# Mutating a minibinder against an HNH endonuclease motif protein

The target is an HNH endonuclease signature motif containing protein from Nocardiaceae.

Target sequence: RIACDCHLTPIVMDDGVPLNLGRTSRTVSKKQRRALIARDHGCAFPGCGAPPAHCEGHHITHWADGGPTDLDNLVLLCRYHHQLLHHSHWDVRIGADRHPWFTPPSTVDPYKKPIPANRRAGPHAA

Starting binder sequence: NRELRKLWRELKYVVDQWEYGKMDSEDFNKELERLYRKYKSDPESKELMKKVIYILDDILQSQQDQPEGKEEFLRKLEELRNQ

Folding the sequences together gives this model.
Amino acid sequence: RIACDCHLTPIVMDDGVPLNLGRTSRTVSKKQRRALIARDHGCAFPGCGAPPAHCEGHHITHWADGGPTDLDNLVLLCRYHHQLLHHSHWDVRIGADRHPWFTPPSTVDPYKKPIPANRRAGPHAA
Amino acid sequence: NRELRKLWRELKYVVDQWEYGKMDSEDFNKELERLYRKYKSDPESKELMKKVIYILDDILQSQQDQPEGKEEFLRKLEELRNQ
Repeated sequence: RIACDCHLTPIVMDDGVPLNLGRTSRTVSKKQRRALIARDHGCAFPGCGAPPAHCEGHHITHWADGGPTDLDNLVLLCRYHHQLLHHSHWDVRIGADRHPWFTPPSTVDPYKKPIPANRRAGPHAA
Repeated sequence: NRELRKLWRELKYVVDQWEYGKMDSEDFNKELERLYRKYKSDPESKELMKKVIYILDDILQSQQDQPEGKEEFLRKLEELRNQ
């Protein structure tokens, strides 16, 4: 399977493995960061109020595991929640509303009900 | 494992360049990407590079350019080396 990619994927080269030419770097670009701030407003984890200055883009699927660096695989998180997602069984995805949704581990919620980012930030039209 | 020893030597060089300010964090991140691709056919080397990249991901990009972030990365890398 081409690890490609719902995004514009660079060429297939050397050994049938794509070279990292023109593919999304692991580093979040300034344009991507601005888009994350516009979407997430700060730390997206429900109930957190950390401002954008204290947040970085978090890969939902790790880059080393094939995750692209794009808005459908990034969420803005403060350091605490960035590490929480790395070291816990909390999960996150971008929902059909194009906003982050967080799924607690069963130890937190046995029904694992997804929680929208920024508790009061439901999707508004457009 | 001969491939793993080669990787540790290249990693040390790249980390030293970044630690001593001869390589900025953007280039450091790209070099780690390159090393991952170069060595991923060897399972032990692939696992090492995934762990190294995970350690860097725990450190915010803004902190990677600061001494505290570099020190945290170096401490965790040394812990990994001693496993």

All structures and outcomes here are computational predictions, and none has been tested by experiment.

## 1. Y54F and D58T

The first design changes two residues in the binder's third helix, Y54F and D58T. Our reference, the best design so far, is the starting binder, which has no reliable placement on the target and so no contacts to read.

The pair is predicted to destabilize the complex. The placement stays uncertain, leaving no structural explanation.

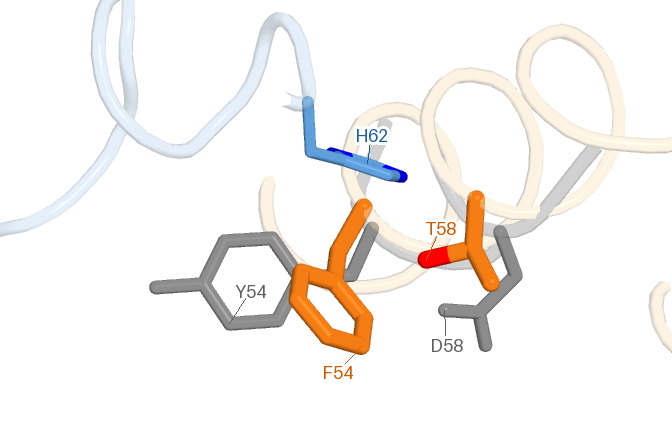
Binder Y54F and D58T near target H62, with the old binder overlaid on the new pose, old side chains in gray, new ones in orange and target residues in blue. In every panel, a dashed line is a polar contact in that particular model; a bond that most other predictions lack is treated as absent in the text.

## 2. I53N

I53N puts a polar amide in place of a hydrophobic side chain in the binder's third helix, whose partners are still unknown. The prediction is a less stable complex. Losing nonpolar surface may matter, but neither version docks clearly enough to tell.

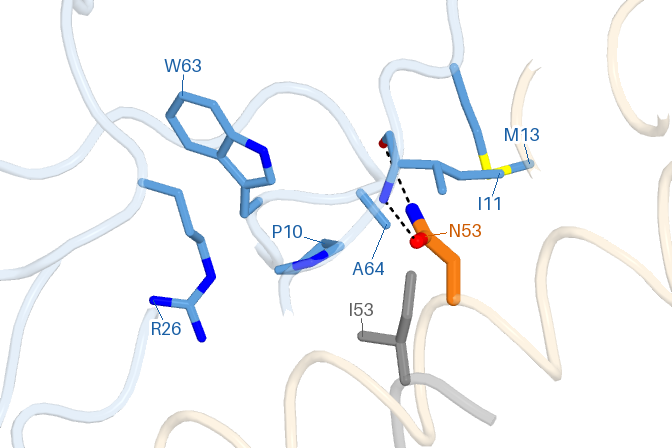
Binder I53N with target P10, I11, M13, R26, W63 and A64.

## 3. K40R

K40R exchanges one positive residue for another in a binder loop, again with no established contacts. Predicted stability is about the same and the pose remains unresolved, so the starting binder stays the reference.

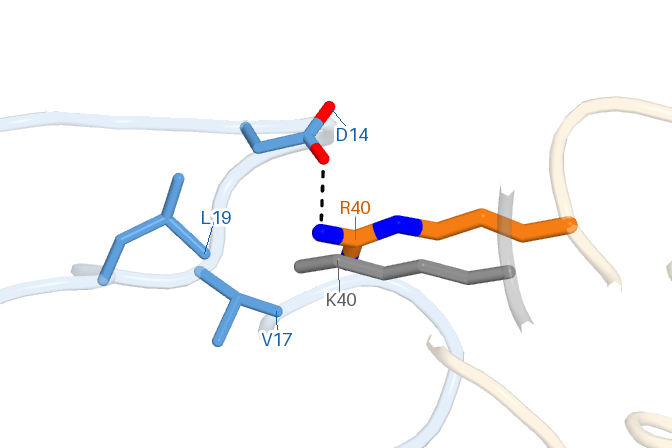
Binder K40R with target D14, V17 and L19.

## 4. L60P

L60P replaces a leucine with no known partner in the loop after the binder's third helix. This mutation is predicted to stabilize the complex, and the design becomes the reference.

The binder now takes up a defined position, with P60 resting against target R79. Proline restricts the backbone, so it may hold the loop in a shape that fits the target.

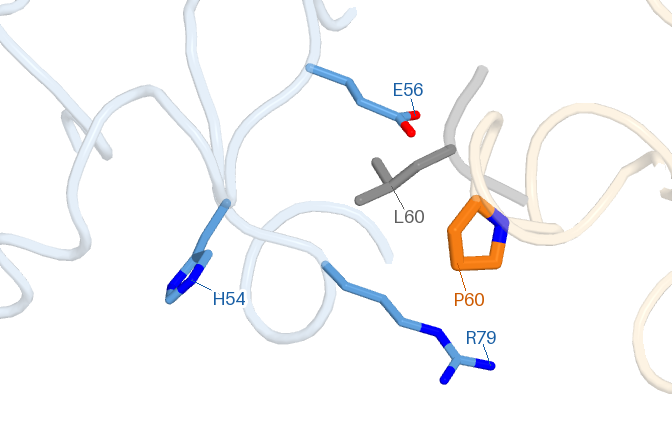
Binder L60P with target H54, E56 and R79.

## 5. N29Q

In the new reference, N29 on the binder's second helix hydrogen bonds to target R26. N29Q keeps the amide and lengthens the side chain by one carbon.

The change is predicted to destabilize the complex, and the pose becomes uncertain again. The bond to target R26 probably depends on reach as well as chemistry.

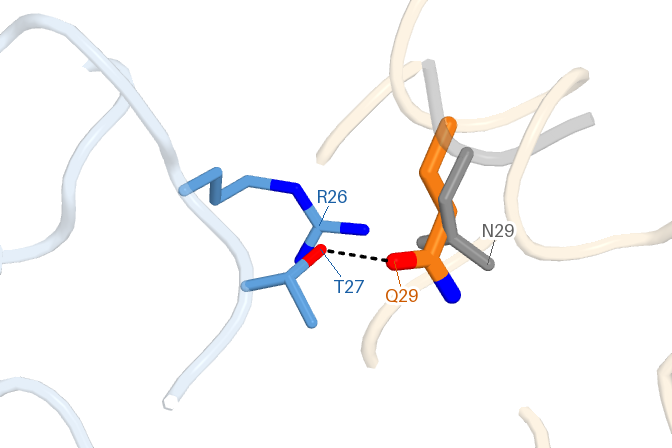
Binder N29Q beside target R26 and T27.

## 6. N29K and E72R

N29K puts a lysine in place of the asparagine bonded to target R26. E72R reverses a charge in the binder's fourth helix that has no consistent target contact.

Together they are predicted to destabilize the complex severely, leaving no reliable pose. Repulsion between the lysine and target R26 is plausible, though E72R could share the blame.

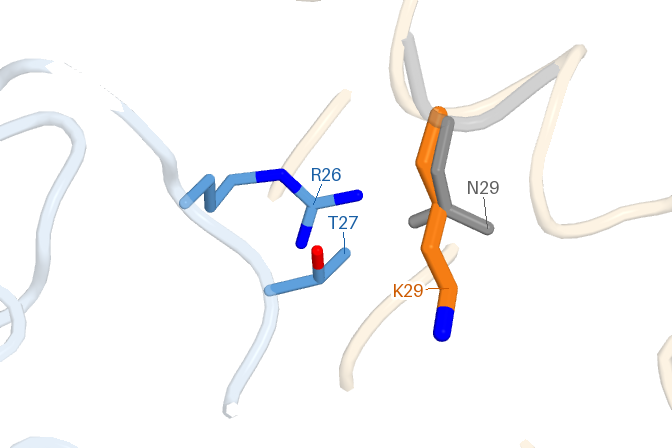
Binder N29K beside target R26 and T27, with the variant overlaid on the earlier pose.

## 7. E33Y

E33, in the binder's second helix, lies against target S25, R26 and W63 and hydrogen bonds to the R26 backbone. E33Y substitutes an aromatic ring.

A large destabilization is predicted, and the binder loses its defined placement. Tyrosine is probably too bulky here and unable to reproduce the carboxylate's backbone bond.

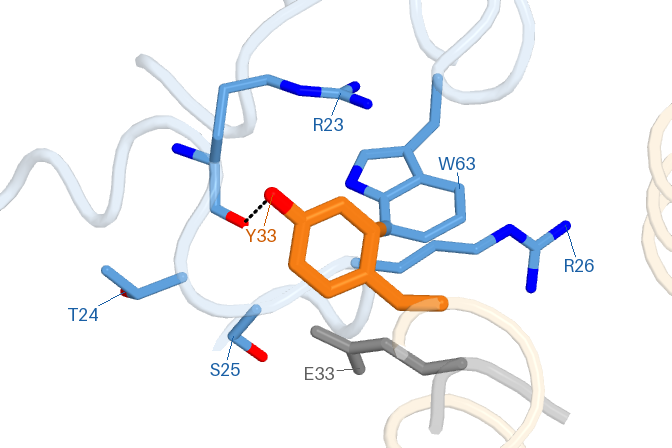
Binder E33Y among target R23, T24, S25, R26 and W63.

## 8. Y54L

Binder Y54 touches target H62, D65 and H86 and hydrogen bonds to D65. Y54L trades it for a smaller, nonpolar side chain.

This is predicted to destabilize the complex. Leucine contacts target H62 and A64, but the D65 bond disappears, and binder E33 loses touch with target S25. Hydrophobic packing alone seems an incomplete substitute for tyrosine's ring and hydroxyl.

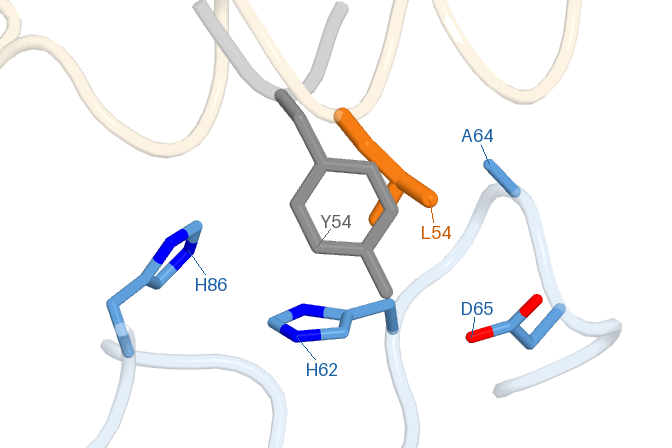
Binder Y54L with target H62, A64, D65 and H86.

## 9. N29Y

N29Y places a large aromatic residue where the binder's asparagine bonds to target R26. The complex is predicted to be much less stable, with no dependable pose. Glutamine and tyrosine both fall short, suggesting that this spot suits a compact polar group.

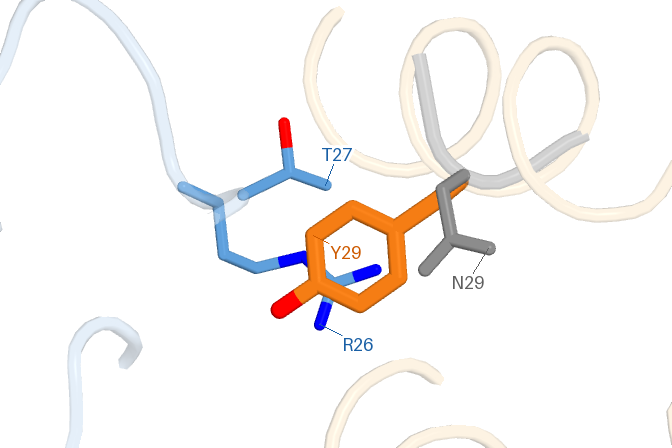
Binder N29Y beside target R26 and T27, with the variant overlaid on the earlier pose.

## 10. D57T

From the binder's third helix, D57 forms a salt bridge with target R26 and a hydrogen bond to target H62. D57T makes it neutral and branched.

The mutation is predicted to destabilize the complex sharply, and the binder can no longer be placed with confidence. Losing the salt bridge is a likely cause, and threonine is also a modest helix former.

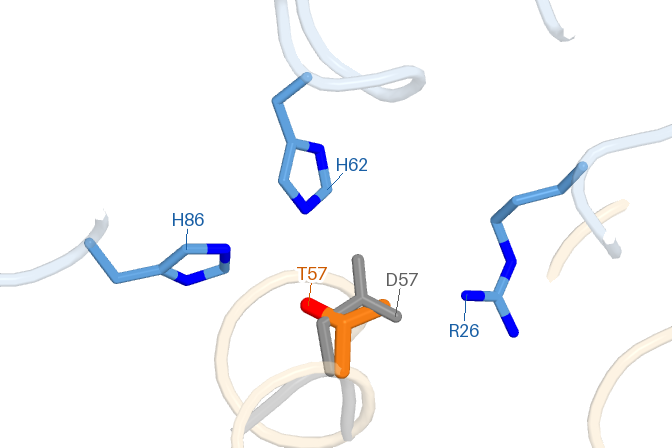
Binder D57T with target R26, H62 and H86, with the variant overlaid on the earlier pose.

## 11. K50L

K50, also in the binder's third helix, touches target A64 and forms a salt bridge with target D65. K50L keeps a hydrocarbon chain but removes the charge.

Predicted stability falls steeply, and no clear pose survives. The pairing with target D65 appears to be an important part of what lysine provides.

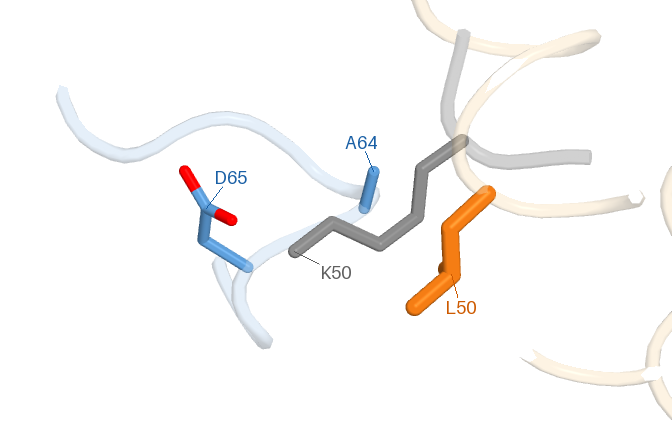
Binder K50L beside target A64 and D65.

## 12. R37F

R37, in the binder's second helix, hydrogen bonds to the backbone of target R23. R37F replaces it with a nonpolar ring.

The swap is predicted to stabilize the complex and joins L60P in the reference. F37 packs against target W63, while binder D57 gains a hydrogen bond to target H86. Covering the tryptophan probably outweighs a backbone bond made by a flexible arginine.

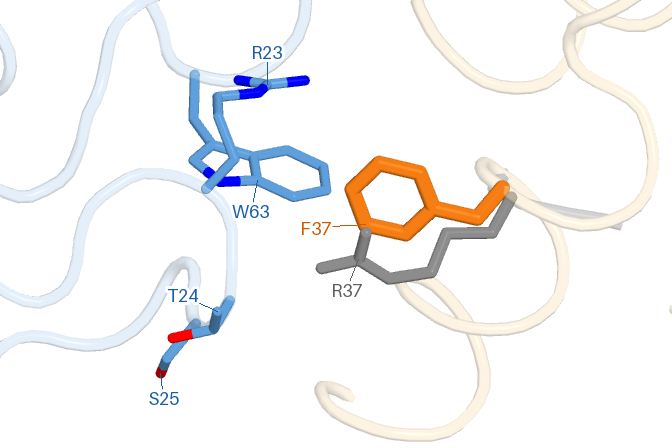
Binder R37F with target R23, T24, S25 and W63.

## 13. V15A, E19R, K22R and D27T

This design combines V15A and E19R in the binder's first helix, K22R in the following loop and D27T in the second helix. None of the original residues keeps contact with the target.

The set is predicted to stabilize the complex, and all four are carried forward. The new residues make no lasting target contacts either, so contacts do not explain the gain, and no single mutation can be credited.

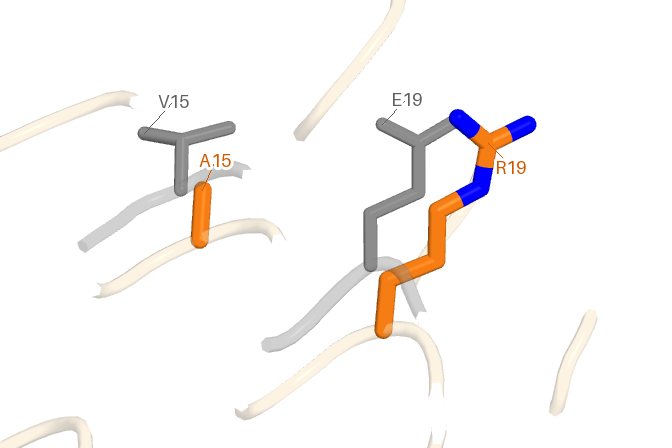
Binder V15A and E19R, with no target residue close enough to draw.

## 14. L74I

L74I moves a side-chain branch in the binder's fourth helix, at a position with no regular target partner. The complex is predicted to be about as stable as before, so the reference keeps leucine. Isoleucine does not engage the target either, which fits a neutral result.

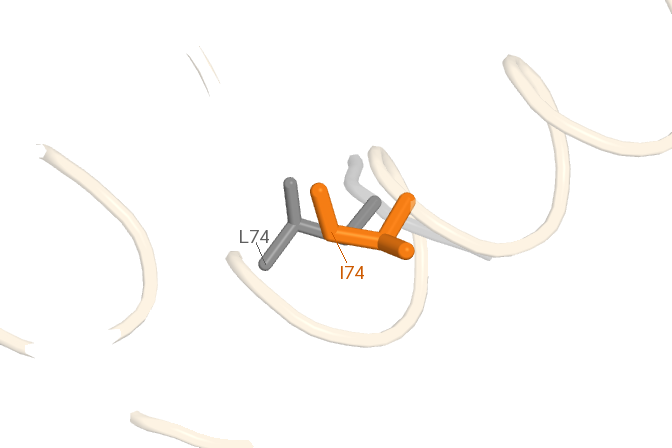
Binder L74I, with no target residue close enough to draw.

## 15. N29H and L32V

Binder N29 now touches target T27 as well as bonding to R26, while L32, on the same binder helix, has no persistent target contact. The mutations are N29H and L32V.

They are predicted to destabilize the complex strongly. H29 still bonds to target R26 but loses T27, and binder Y36 loses its hydrogen bond to the target A64 backbone. Either the larger histidine or altered packing around the valine might shift the helix.

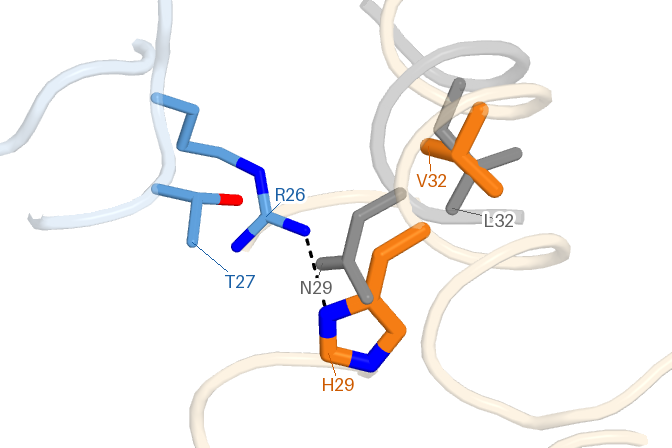
Binder N29H and L32V with target R26 and T27.

## 16. D57E and D58E

D57E and D58E each lengthen an acidic binder residue. In the reference, D57 pairs with target R26, hydrogen bonds to target H62, H82 and H86, and bonds through its backbone to target R79. D58 only grazes target R79, Q83 and H87.

The prediction is a far less stable complex. E57 retains the R26 salt bridge and the H62 bond but loses the rest, while E58 gains a backbone hydrogen bond to target Q83 and contact with H86. Aspartate's shorter reach may fit position 57 better, although the two effects cannot be separated.

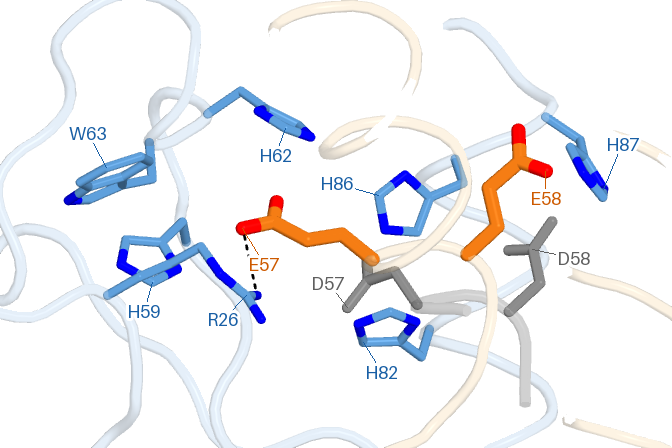
Binder D57E and D58E with target R26, H59, H62, W63, H82, H86 and H87.

## 17. K40E and Q64M

K40E reverses a charge and Q64M removes an amide, both at binder loop positions without sustained target contacts. The combination is predicted to stabilize the complex, and both enter the reference.

Neither new side chain settles on the target, but binder L56 now packs against target R26. The benefit may be indirect, and it could come from either mutation or both.

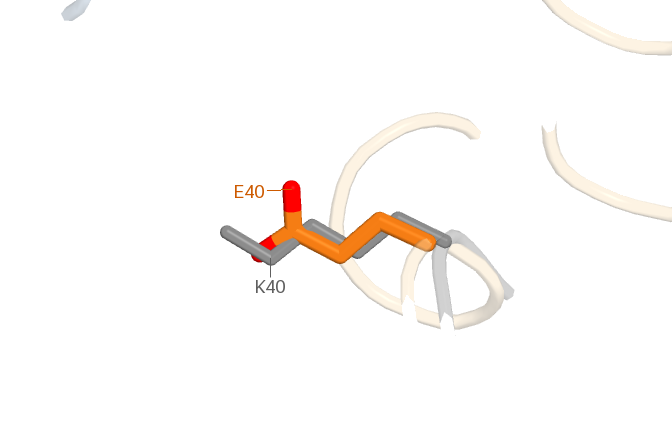
Binder K40E, with no target residue close enough to draw.

## 18. K50E

K50E reverses the charge of the binder lysine that touches target A64 and pairs with target D65. It is predicted to destabilize the complex greatly.

E50 still touches A64, but the salt bridge is gone, and binder N29 loses contact with target T27. Together with K50L, this points to a need for positive charge opposite D65.

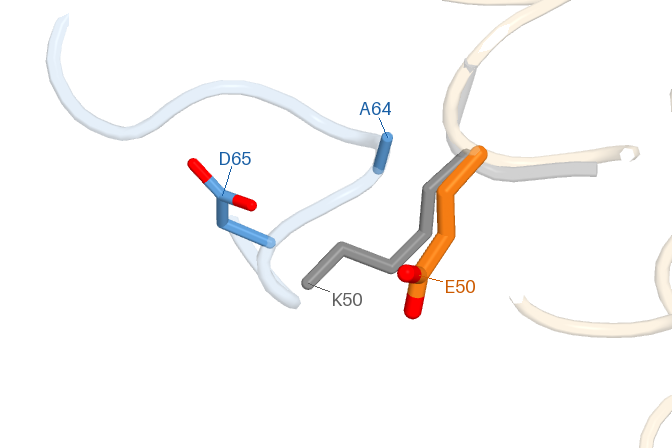
Binder K50E beside target A64 and D65.

## 19. Y36R and Y54F

Y36R replaces a tyrosine in the binder's second helix that lies against target W63 and A64 and bonds to the A64 backbone. Y54F removes the hydroxyl from the tyrosine that touches target H62, A64 and D65 and bonds to D65.

A major loss of stability is predicted. R36 sits near the like charge of target R23, and F54 gives up D65, contacting target H62 and H86 with a backbone bond to the latter. Binder D58 and S62 gain contacts with target H87 and E56, respectively, while binder N29 loses target T27 and binder E33 loses S25 and the R26 backbone bond. The binder seems to shift, perhaps through both repulsion and the missing tyrosine bonds.

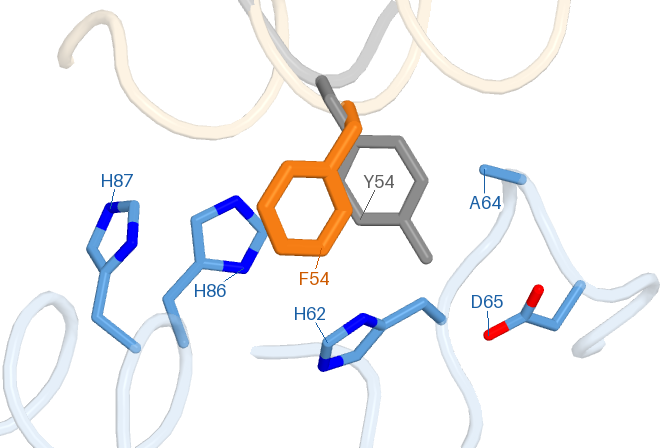
Binder Y54F with target H62, A64, D65, H86 and H87.

## What this target wants from a binder

The best design is number 17, which carries V15A, E19R, K22R, D27T, R37F, K40E, L60P and Q64M. Its complex is predicted to be far more stable than the starting one, with a confidently modelled interface.

Final binder sequence: NRELRKLWRELKYVADQWRYGRMDSETFNKELERLYFKYESDPESKELMKKVIYILDDIPQSQMDQPEGKEEFLRKLEELRNQ

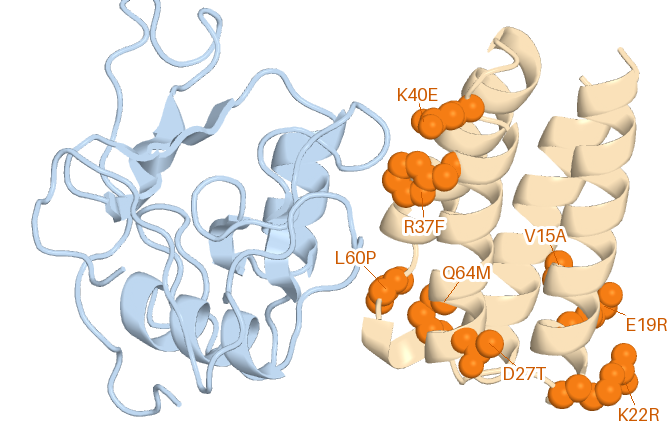
The final complex, with the target in pale blue, the binder in pale orange and side chains that differ from the start as orange spheres.

The predictions favor an interface built on the binder's second and third helices. Around target R26, they favor closely fitted polar side chains: a compact amide at binder position 29, glutamate at 33 to reach the target backbone, and aspartate at 57 for the salt bridge, with L56 packing alongside.

Target W63 and A64 suit aromatic and hydrophobic partners, supplied by binder Y36, F37 and I53. Target D65 is best met by a positive charge at binder position 50 and a hydrogen-bonding tyrosine at 54. In the following binder loop, proline is favored at 60, where it and the I59 backbone meet target R79, while binder Q61 engages target E56.

The predictions argue against enlarging binder N29, putting a ring at 33, removing the charge at 50 or 57, or trading Y54 for leucine. Combined mutations also suggest avoiding a longer acid at 57 and positive side chains facing target R23 or R26. Positions outside the interface appear to offer more freedom, and changing them can improve predicted stability even when contacts do not show why.